Editing a nanobody against a Nocardioides DUF1697 protein

The target was a DUF1697 domain-containing protein from Nocardioides, possibly a single domain of the full protein. The site of interest spanned several strands and the loops and helices around them, mixing charged, polar and nonpolar side chains.

Target sequence: MSRTTQRYVALLRGINVGGNNKIVMKELAEAFRQAGYADVSTYINSGNLFFSADAPPTPEAVEAVIAEAFGLDIAVLIRSRDEIAEVIERAPKELDDPAVRPDVWFLRPSLSPESALAAMPEPHPEVDRIWTGPGVLYTTRVAELASKSRLTKAVGTKVYKEMSVRNWNTTRKLLALLTTP

The binder was a nanobody of 124 residues, with the starting sequence: QVQLQESGGGLEQAGDSLRLSCAASGLTLSDEDMGWFRQAPGKEREFVAYISSNGRKTYYTNSVKGRFTISRDNAKNTVYLQMNSLKPEDTAVYYCARYNGLSDPDDEDNYDYWGQGTQVTVSS

The two are predicted to dock like this:
Amino acid sequence: MSRTTQRYVALLRGINVGGNNKIVMKELAEAFRQAGYADVSTYINSGNLFFSADAPPTPEAVEAVIAEAFGLDIAVLIRSRDEIAEVIERAPKELDDPAVRPDVWFLRPSLSPESALAAMPEPHPEVDRIWTGPGVLYTTRVAELASKSRLTKAVGTKVYKEMSVRNWNTTRKLLALLTTP
Amino acid sequence: QVQLQESGGGLEQAGDSLRLSCAASGLTLSDEDMGWFRQAPGKEREFVAYISSNGRKTYYTNSVKGRFTISRDNAKNTVYLQMNSLKPEDTAVYYCARYNGLSDPDDEDNYDYWGQGTQVTVSS
């Protein structure tokens, strides 16, 4: 009863960006299968790795497989199906507005949503909105004004290293992929 | 109304060169980060190249590095993809798009305006 197999996603941080941290998704999946992970699949080059387990592995265990296979130190965040479902259920309705560009900022456990919010750049009053959520921040940028967004100033900061960002469409796709074996 | 229009596609031999253009209306490209994607028959659309608004940052998928160059011409409101040393595997419909993301420039979900595409065919 307490040992029900569940699906998890590991969110890899900062792979395949700017010619750095190059990882082929097919090779990533194979490395994890060879390390004994069950029902492994991936989704898109930003690095969403899915697997089934009786309990979530530690981030360190997942990072060690990547280091051994690719020689790279890649930070990961791990979420269960139920955790992703909660993120989606508690999302502000504004993320569904076609006039905005919505993102979900997944936080490492050491970074509370309140601390993350406090460390974010001051949002542009006409363009940006930010909300806290369960282990995440939600953001929107008005689509037609997104070039004026101040949220991109977070990229490259120390607090950003404690985050993995996925857009809203990707976040909803994660749940669909976590629901199928 | 924003419109992106690719041009310059055609039939080429392996080893040839070709330059694609992406012209914009309703959008000032010098203020925008832009990308090129391609879609081969029966495959998913894949990232090719990205250029930042000031031109200082460019990124390329590995299979095109050293062969393809993305550039911009602010006077013509146009972005280019110079494609050298063409290979049969470069055969695809090529799309330009405006980057509107916060991070990963190779994630197509971070692009909001897309052109109609231009066909490039490379025979061996």

Numbering runs sequentially along each chain and follows no antibody scheme. All structures and outcomes here were computed from predicted interfaces, and none was measured. Each variant was built on, and compared with, the best design so far, called the current lead. The starting design held that role first, although the prediction could not place it confidently on the target.

As a result of L102K, in the binder's CDR3 loop, predicted affinity decreased. The edit exchanged a nonpolar side chain for a long, positively charged one. Neither version had a reliable pose, so no contact could explain the drop, and the edit was discarded.

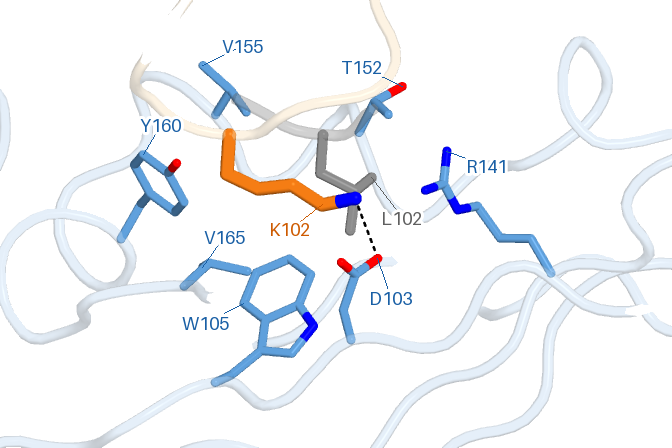
The binder's L102K edit near target W105, R141 and V165, with the old side chain in gray, the new one in orange and target residues in blue. Dashes in these pictures mark polar contacts in a single prediction; the text follows the consensus of the predictions, so the two can differ.

G101V, one position earlier in CDR3, pushed predicted binding downward. Valine adds bulk and restricts a backbone that glycine leaves flexible, and either change might have mattered. The placement remained uncertain, and glycine stayed.

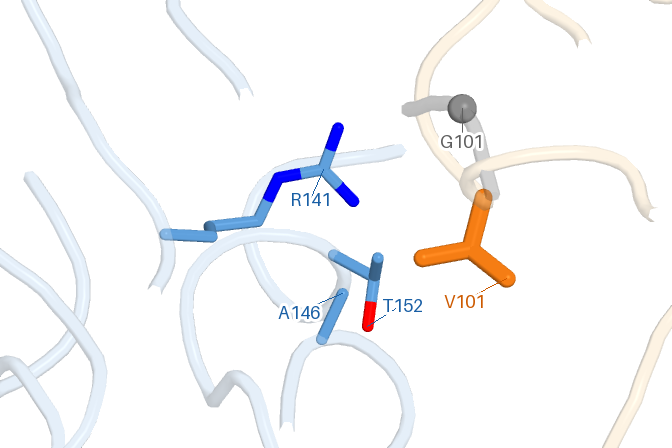
G101V on the binder, with target R141, A146 and T152.

Introduced into the binder's CDR2, Y59F left predicted affinity about the same. It removed a hydroxyl and kept the aromatic ring. With no trustworthy pose before or after, this said little about the hydroxyl's role, and the current lead kept its tyrosine.

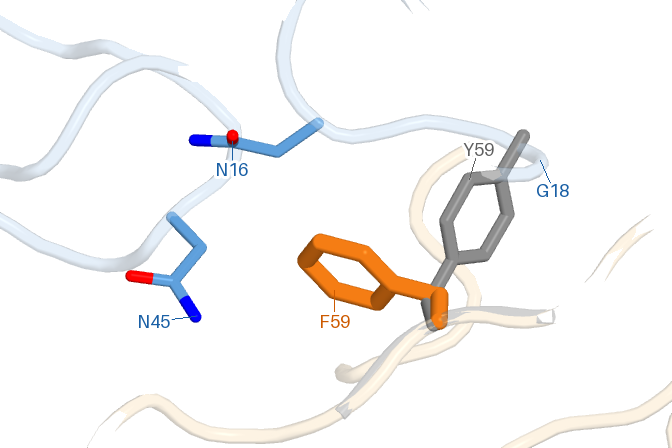
Y59F with target N16, G18 and N45, the old binder laid onto the new pose.

In the G101F variant, the binder's modelled hold on the target was weaker. A large aromatic ring, like valine before it, failed to settle the binder in a definite position. The edit was dropped.

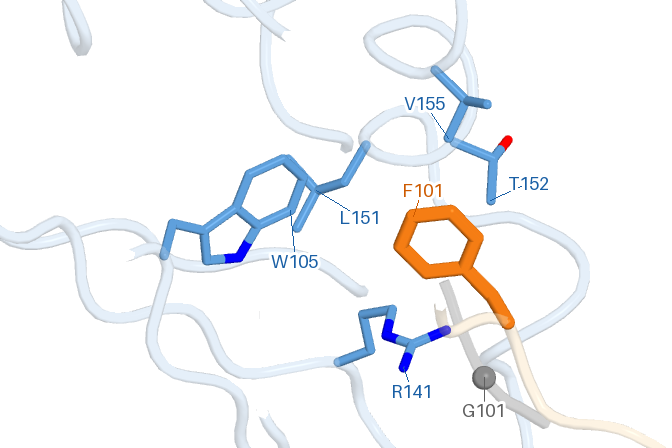
G101F on the binder, with target W105, R141, L151 and V155.

Once G101Q and D106Y were both in CDR3, the binder was predicted to bind more loosely. One edit added a polar side chain, and the other replaced an acid with an aromatic ring. The pose was still unresolved, their effects could not be separated, and neither was kept.

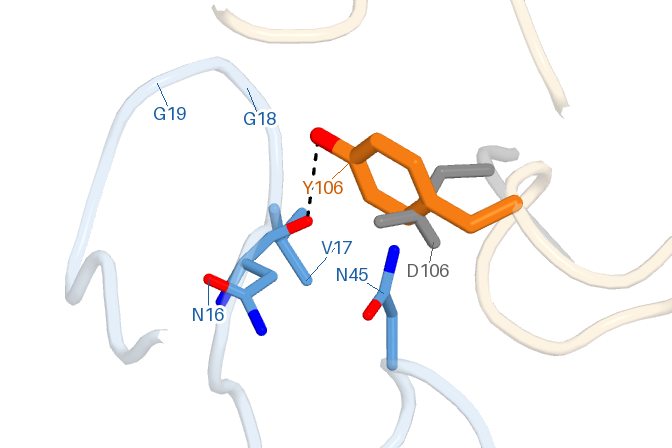
D106Y on the binder, with target N16, V17, G18 and N45.

As a result of L102I, predicted affinity increased greatly. The binder now took a confident pose, with I102 packed against target W105, R141 and V165. Tryptophan, valine and the hydrocarbon stem of arginine offer a good surface for a nonpolar side chain. Leucine is just as nonpolar, however, so the advantage probably came from shape: isoleucine branches closer to the backbone. This variant became the current lead.

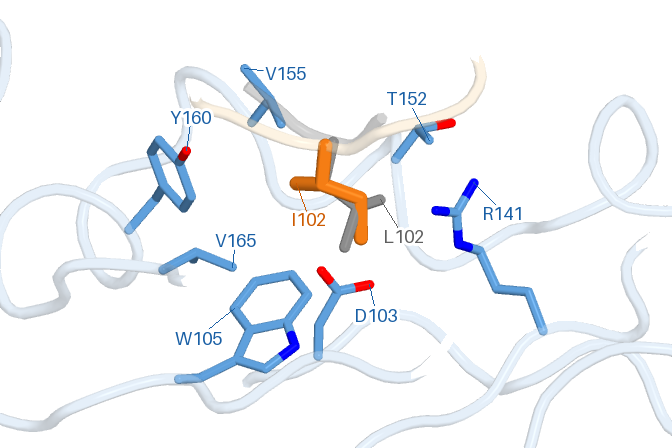
L102I on the binder, with target W105, R141, Y160 and V165.

Together, I102H and D104N pushed predicted binding far downward, and the pose became unreliable. In the current lead, I102 had provided nonpolar packing, while binder D104 had touched and hydrogen-bonded to target S46 and formed a salt bridge with target R166. A polar ring could disturb the packing, and a neutral amide cannot form the salt bridge. Either might have been responsible, and both were rejected.

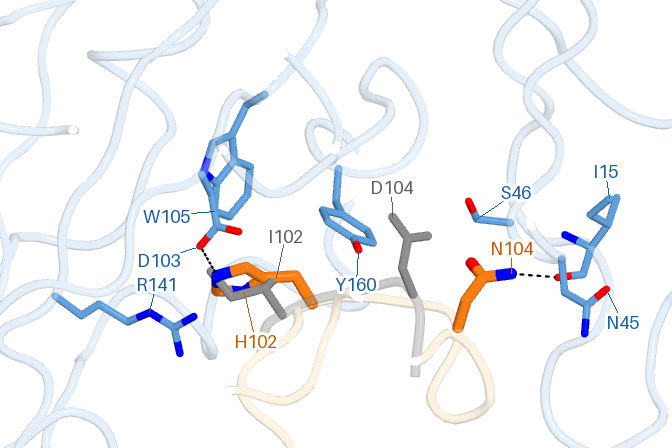
I102H and D104N on the binder, with target N45, S46, W105 and R141.

Introduced alone, D104L improved predicted affinity. Leucine gave up the aspartate's hydrogen bond and salt bridge and instead packed against target S46 and R166. Binder D106 gained a hydrogen bond to target S46. In CDR2, Y59 traded its hydrogen bond and packing with target N45 for packing on V17, and K57 lost touch with target G18. The snug fit and these adjustments apparently outweighed the charge pair, a reminder that a salt bridge must repay the cost of stripping water from both partners. The current lead now carried L102I and D104L.

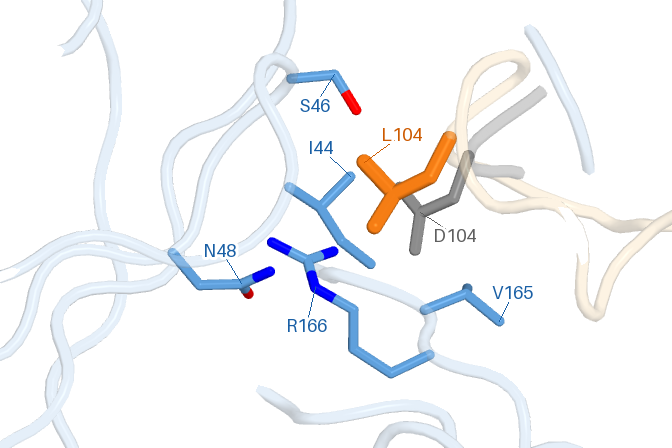
D104L on the binder, with target I44, S46 and R166.

In the variant with N100T and L104Y, both in CDR3, the predicted hold was weaker. Binder T100 kept the asparagine's packing on target R101 and backbone hydrogen bond to R141, but lost the backbone bond to R101. Binder Y104 left target R166, packed on G14, V17 and S46, and hydrogen-bonded to the G14 backbone.

The pose also shifted. Binder Y59 left target V17, binder S103 and D106 lost their bonds to the target backbone at V165 and S46, and binder R98 approached the like-charged target R101. New contacts, from binder S103 to target Y160 and binder D106 to target N16, evidently did not compensate. Neither edit could be blamed alone, and neither was retained.

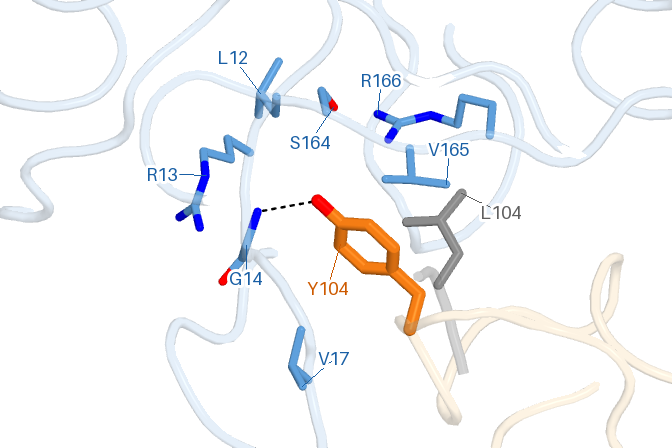
L104Y on the binder, with target G14, V17 and R166.

Once Y111F was made in CDR3, the binder was expected to bind far more loosely, and it no longer had a dependable pose. Y111 had only grazed target R101, so its target contacts did not explain the loss. Its hydroxyl may have helped shape the binder's own loop. Tyrosine stayed.

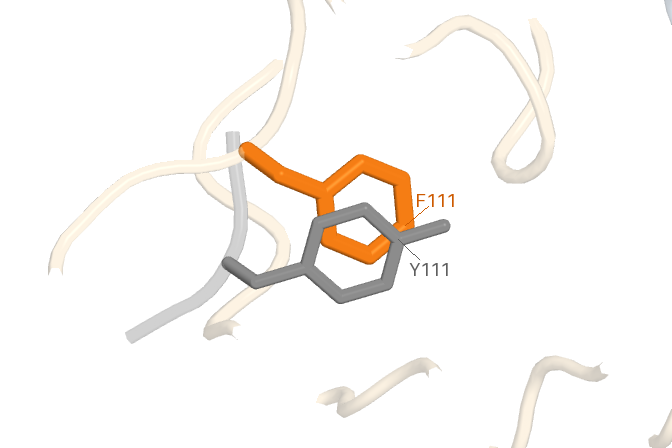
Y111F on the binder, with no target residue close enough to be drawn.

As a result of T58P in CDR2 and D106T in CDR3, predicted affinity fell sharply, and the binder could not be placed with confidence. Binder T58 had made a backbone-to-backbone hydrogen bond with target G18. Binder D106 had packed on target N45 and S46, hydrogen-bonding to their backbones and to the serine side chain. Proline constrains the backbone and lacks an amide hydrogen, while threonine lacks aspartate's carboxylate, so either could have done the damage. Both were dropped.

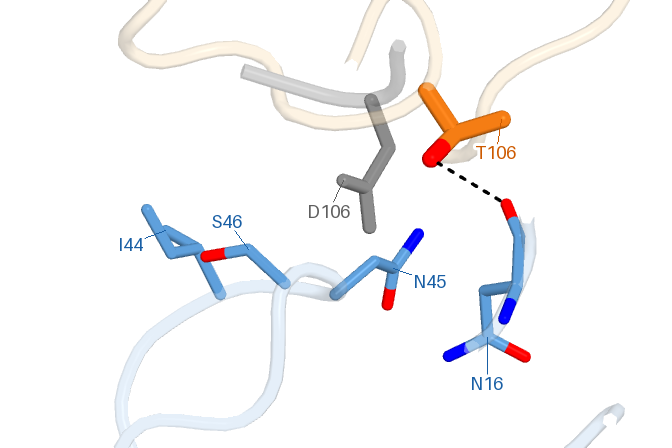
D106T on the binder, with target I44, N45 and S46.

The pair G101D and L104S pushed predicted binding steeply downward, leaving no reliable pose. Binder G101 had just brushed target R101 and R141, which might seem to invite an acid, but the loop may have had no room for one. Serine also removed most of the side chain that had packed on target S46 and R166. The two effects could not be told apart, and the current lead stood.

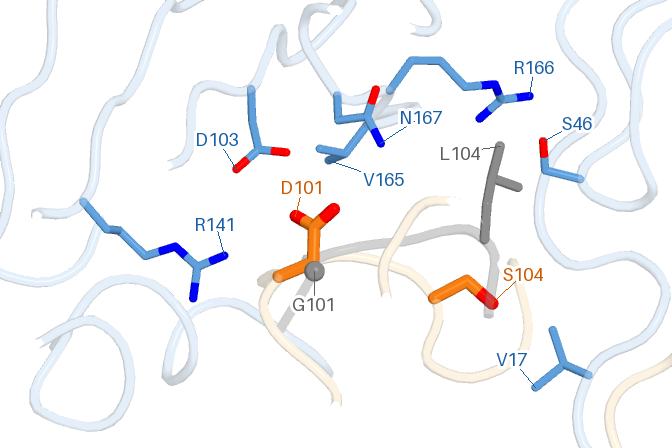
G101D and L104S on the binder, with target S46, R141 and R166.

Introduced into CDR3, D107I severely compromised predicted affinity. The aspartate had packed on target I44 and hydrogen-bonded to N167 and T170. Isoleucine's side chain cannot make such bonds, and it lay against target N45 and S46 in a shifted pose. Binder Y59, S103 and L104 lost their respective contacts with target V17, V165 and R166, despite new hydrogen bonds from binder R98 and S103 to the target's A143 backbone and Y160. D107 therefore looked like a polar anchor for the loop, and it was retained.

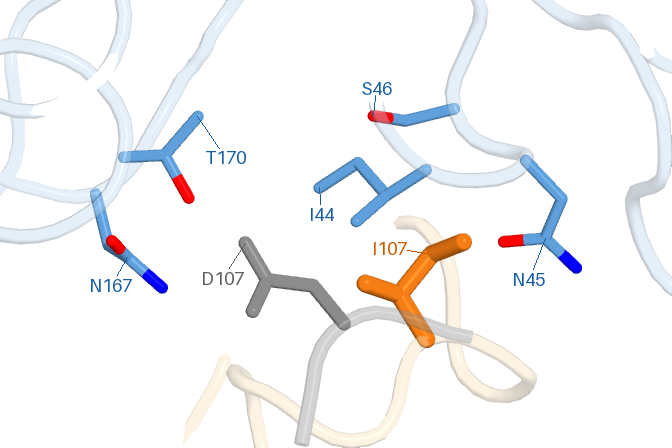
D107I on the binder, with target I44, N45, S46, N167 and T170.

In the L104N variant, the modelled hold was much weaker. Where leucine had packed on target S46 and R166, asparagine made only glancing contact with V17 and S46. Binder S103 lost its hydrogen bond to the target's V165 backbone, and binder D106 lost one to target S46. Although similar in size, asparagine seemed to offer neither leucine's nonpolar fit nor the charge pairing of the original aspartate. Leucine stayed.

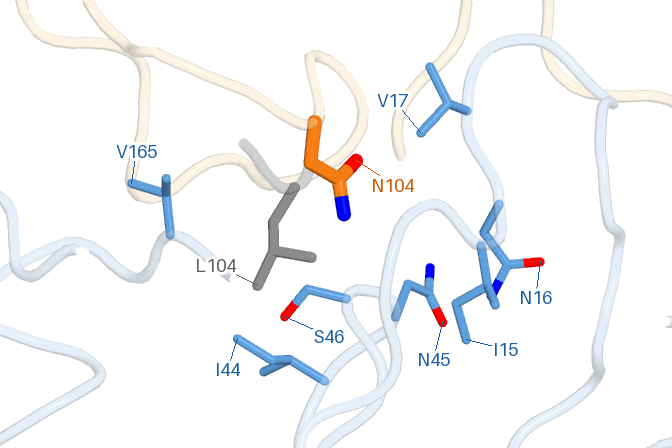
L104N on the binder, with target V17, S46 and V165.

Once D109N was in CDR3, the binder was predicted to bind more loosely. The aspartate had formed a salt bridge with target K173 and a backbone hydrogen bond with target R101, whereas asparagine merely rested against target N169. The two side chains are nearly the same shape, which suggested that the charge mattered here. The edit was rejected.

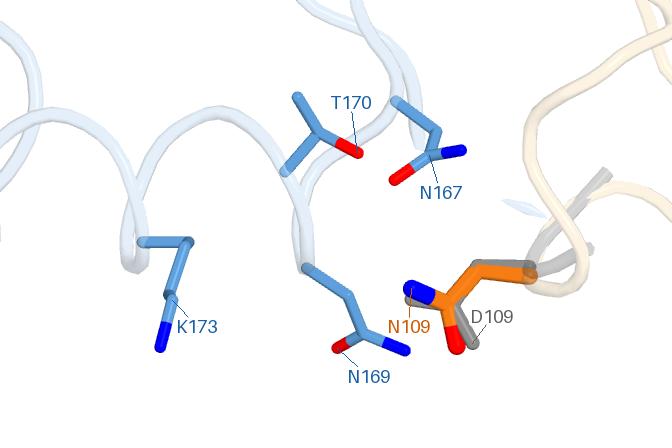
D109N on the binder, with target N167, N169, T170 and K173.

As a result of E32Y in CDR1 and S103D in CDR3, predicted affinity increased. Binder E32 had made no consistent target contact, but Y32 packed on target S147 and hydrogen-bonded to it. Binder D103 exchanged the serine's bond to the target's V165 backbone for one to the G14 backbone, and packed against target R13 and V165. Both edits added contacts, so neither could take sole credit. Both joined the current lead.

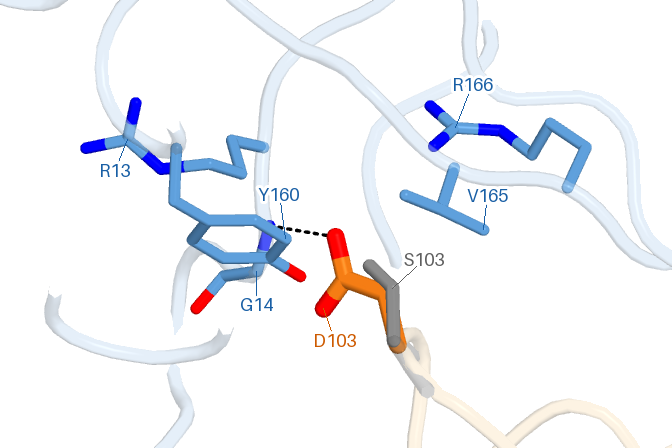
S103D on the binder, with target R13, G14 and V165.

Together, Y32A and N100D pushed predicted binding far downward. Alanine lost the tyrosine's contacts with target S147. Binder D100 formed salt bridges with target R101 and R141 and kept packing on R101, but lost the asparagine's backbone bond to R101 and side-chain hydrogen bond to R141. Binder D103 also lost its contacts with target G14 and V165, and binder D109 lost a hydrogen bond to target N169. Whichever edit caused the decline, the new salt bridges did not offset it, and both were discarded.

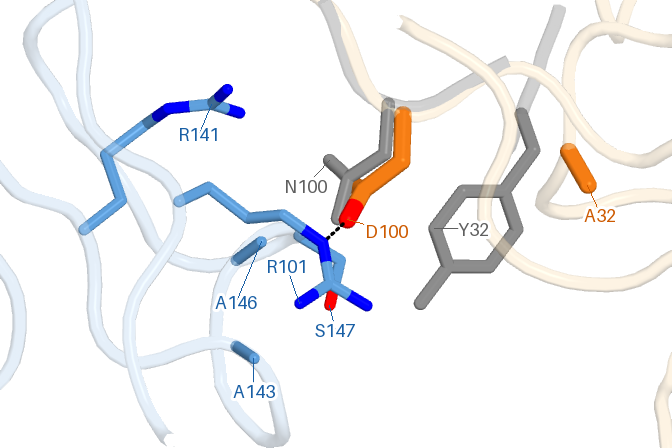
N100D and Y32A on the binder, with target R101, R141 and S147.

The best design overall thus carried E32Y, L102I, S103D and D104L. It had a confidently modelled interface and was predicted to bind far better than the start.

Final sequence: QVQLQESGGGLEQAGDSLRLSCAASGLTLSDYDMGWFRQAPGKEREFVAYISSNGRKTYYTNSVKGRFTISRDNAKNTVYLQMNSLKPEDTAVYYCARYNGIDLPDDEDNYDYWGQGTQVTVSS

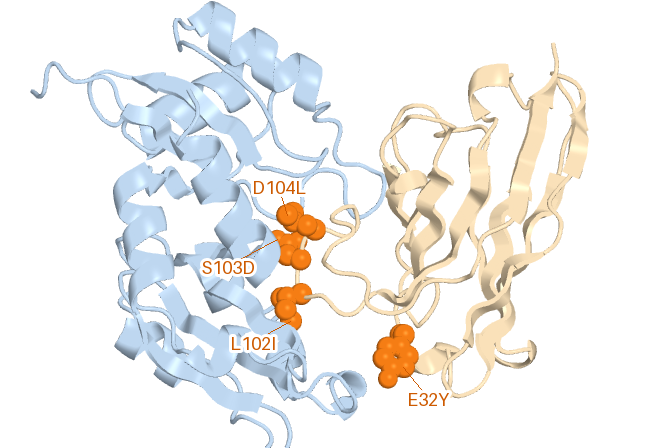
The whole final complex, with the target in pale blue, the binder in pale orange and side chains that differ from the start as orange spheres.

For this target, the predictions favored an interface carried mainly by CDR3, with closely fitted nonpolar side chains beside polar anchors. They preferred isoleucine at binder position 102, against target W105, R141 and V165, and leucine at 104, against target S46 and R166. They favored aspartate at binder 107, bonded to target N167 and T170, and at 109, paired with target K173.

Support was less direct for binder N100 at target R101 and R141, D106 at target S46, and the pair Y32 and D103 at target S147 and R13, G14 and V165, because these were changed only in combination. Binder Y59 on target V17 and binder N110, hydrogen-bonded to target N167, completed the modelled interface.

The predictions argued against replacing binder G101, removing the hydroxyl of Y111, putting lysine at 102 or asparagine at 104, or giving up the acids at 107 and 109. They also cautioned against adding an acid simply because a target arginine lies nearby: on this surface, shape and hydrogen-bond geometry seemed to matter at least as much as charge.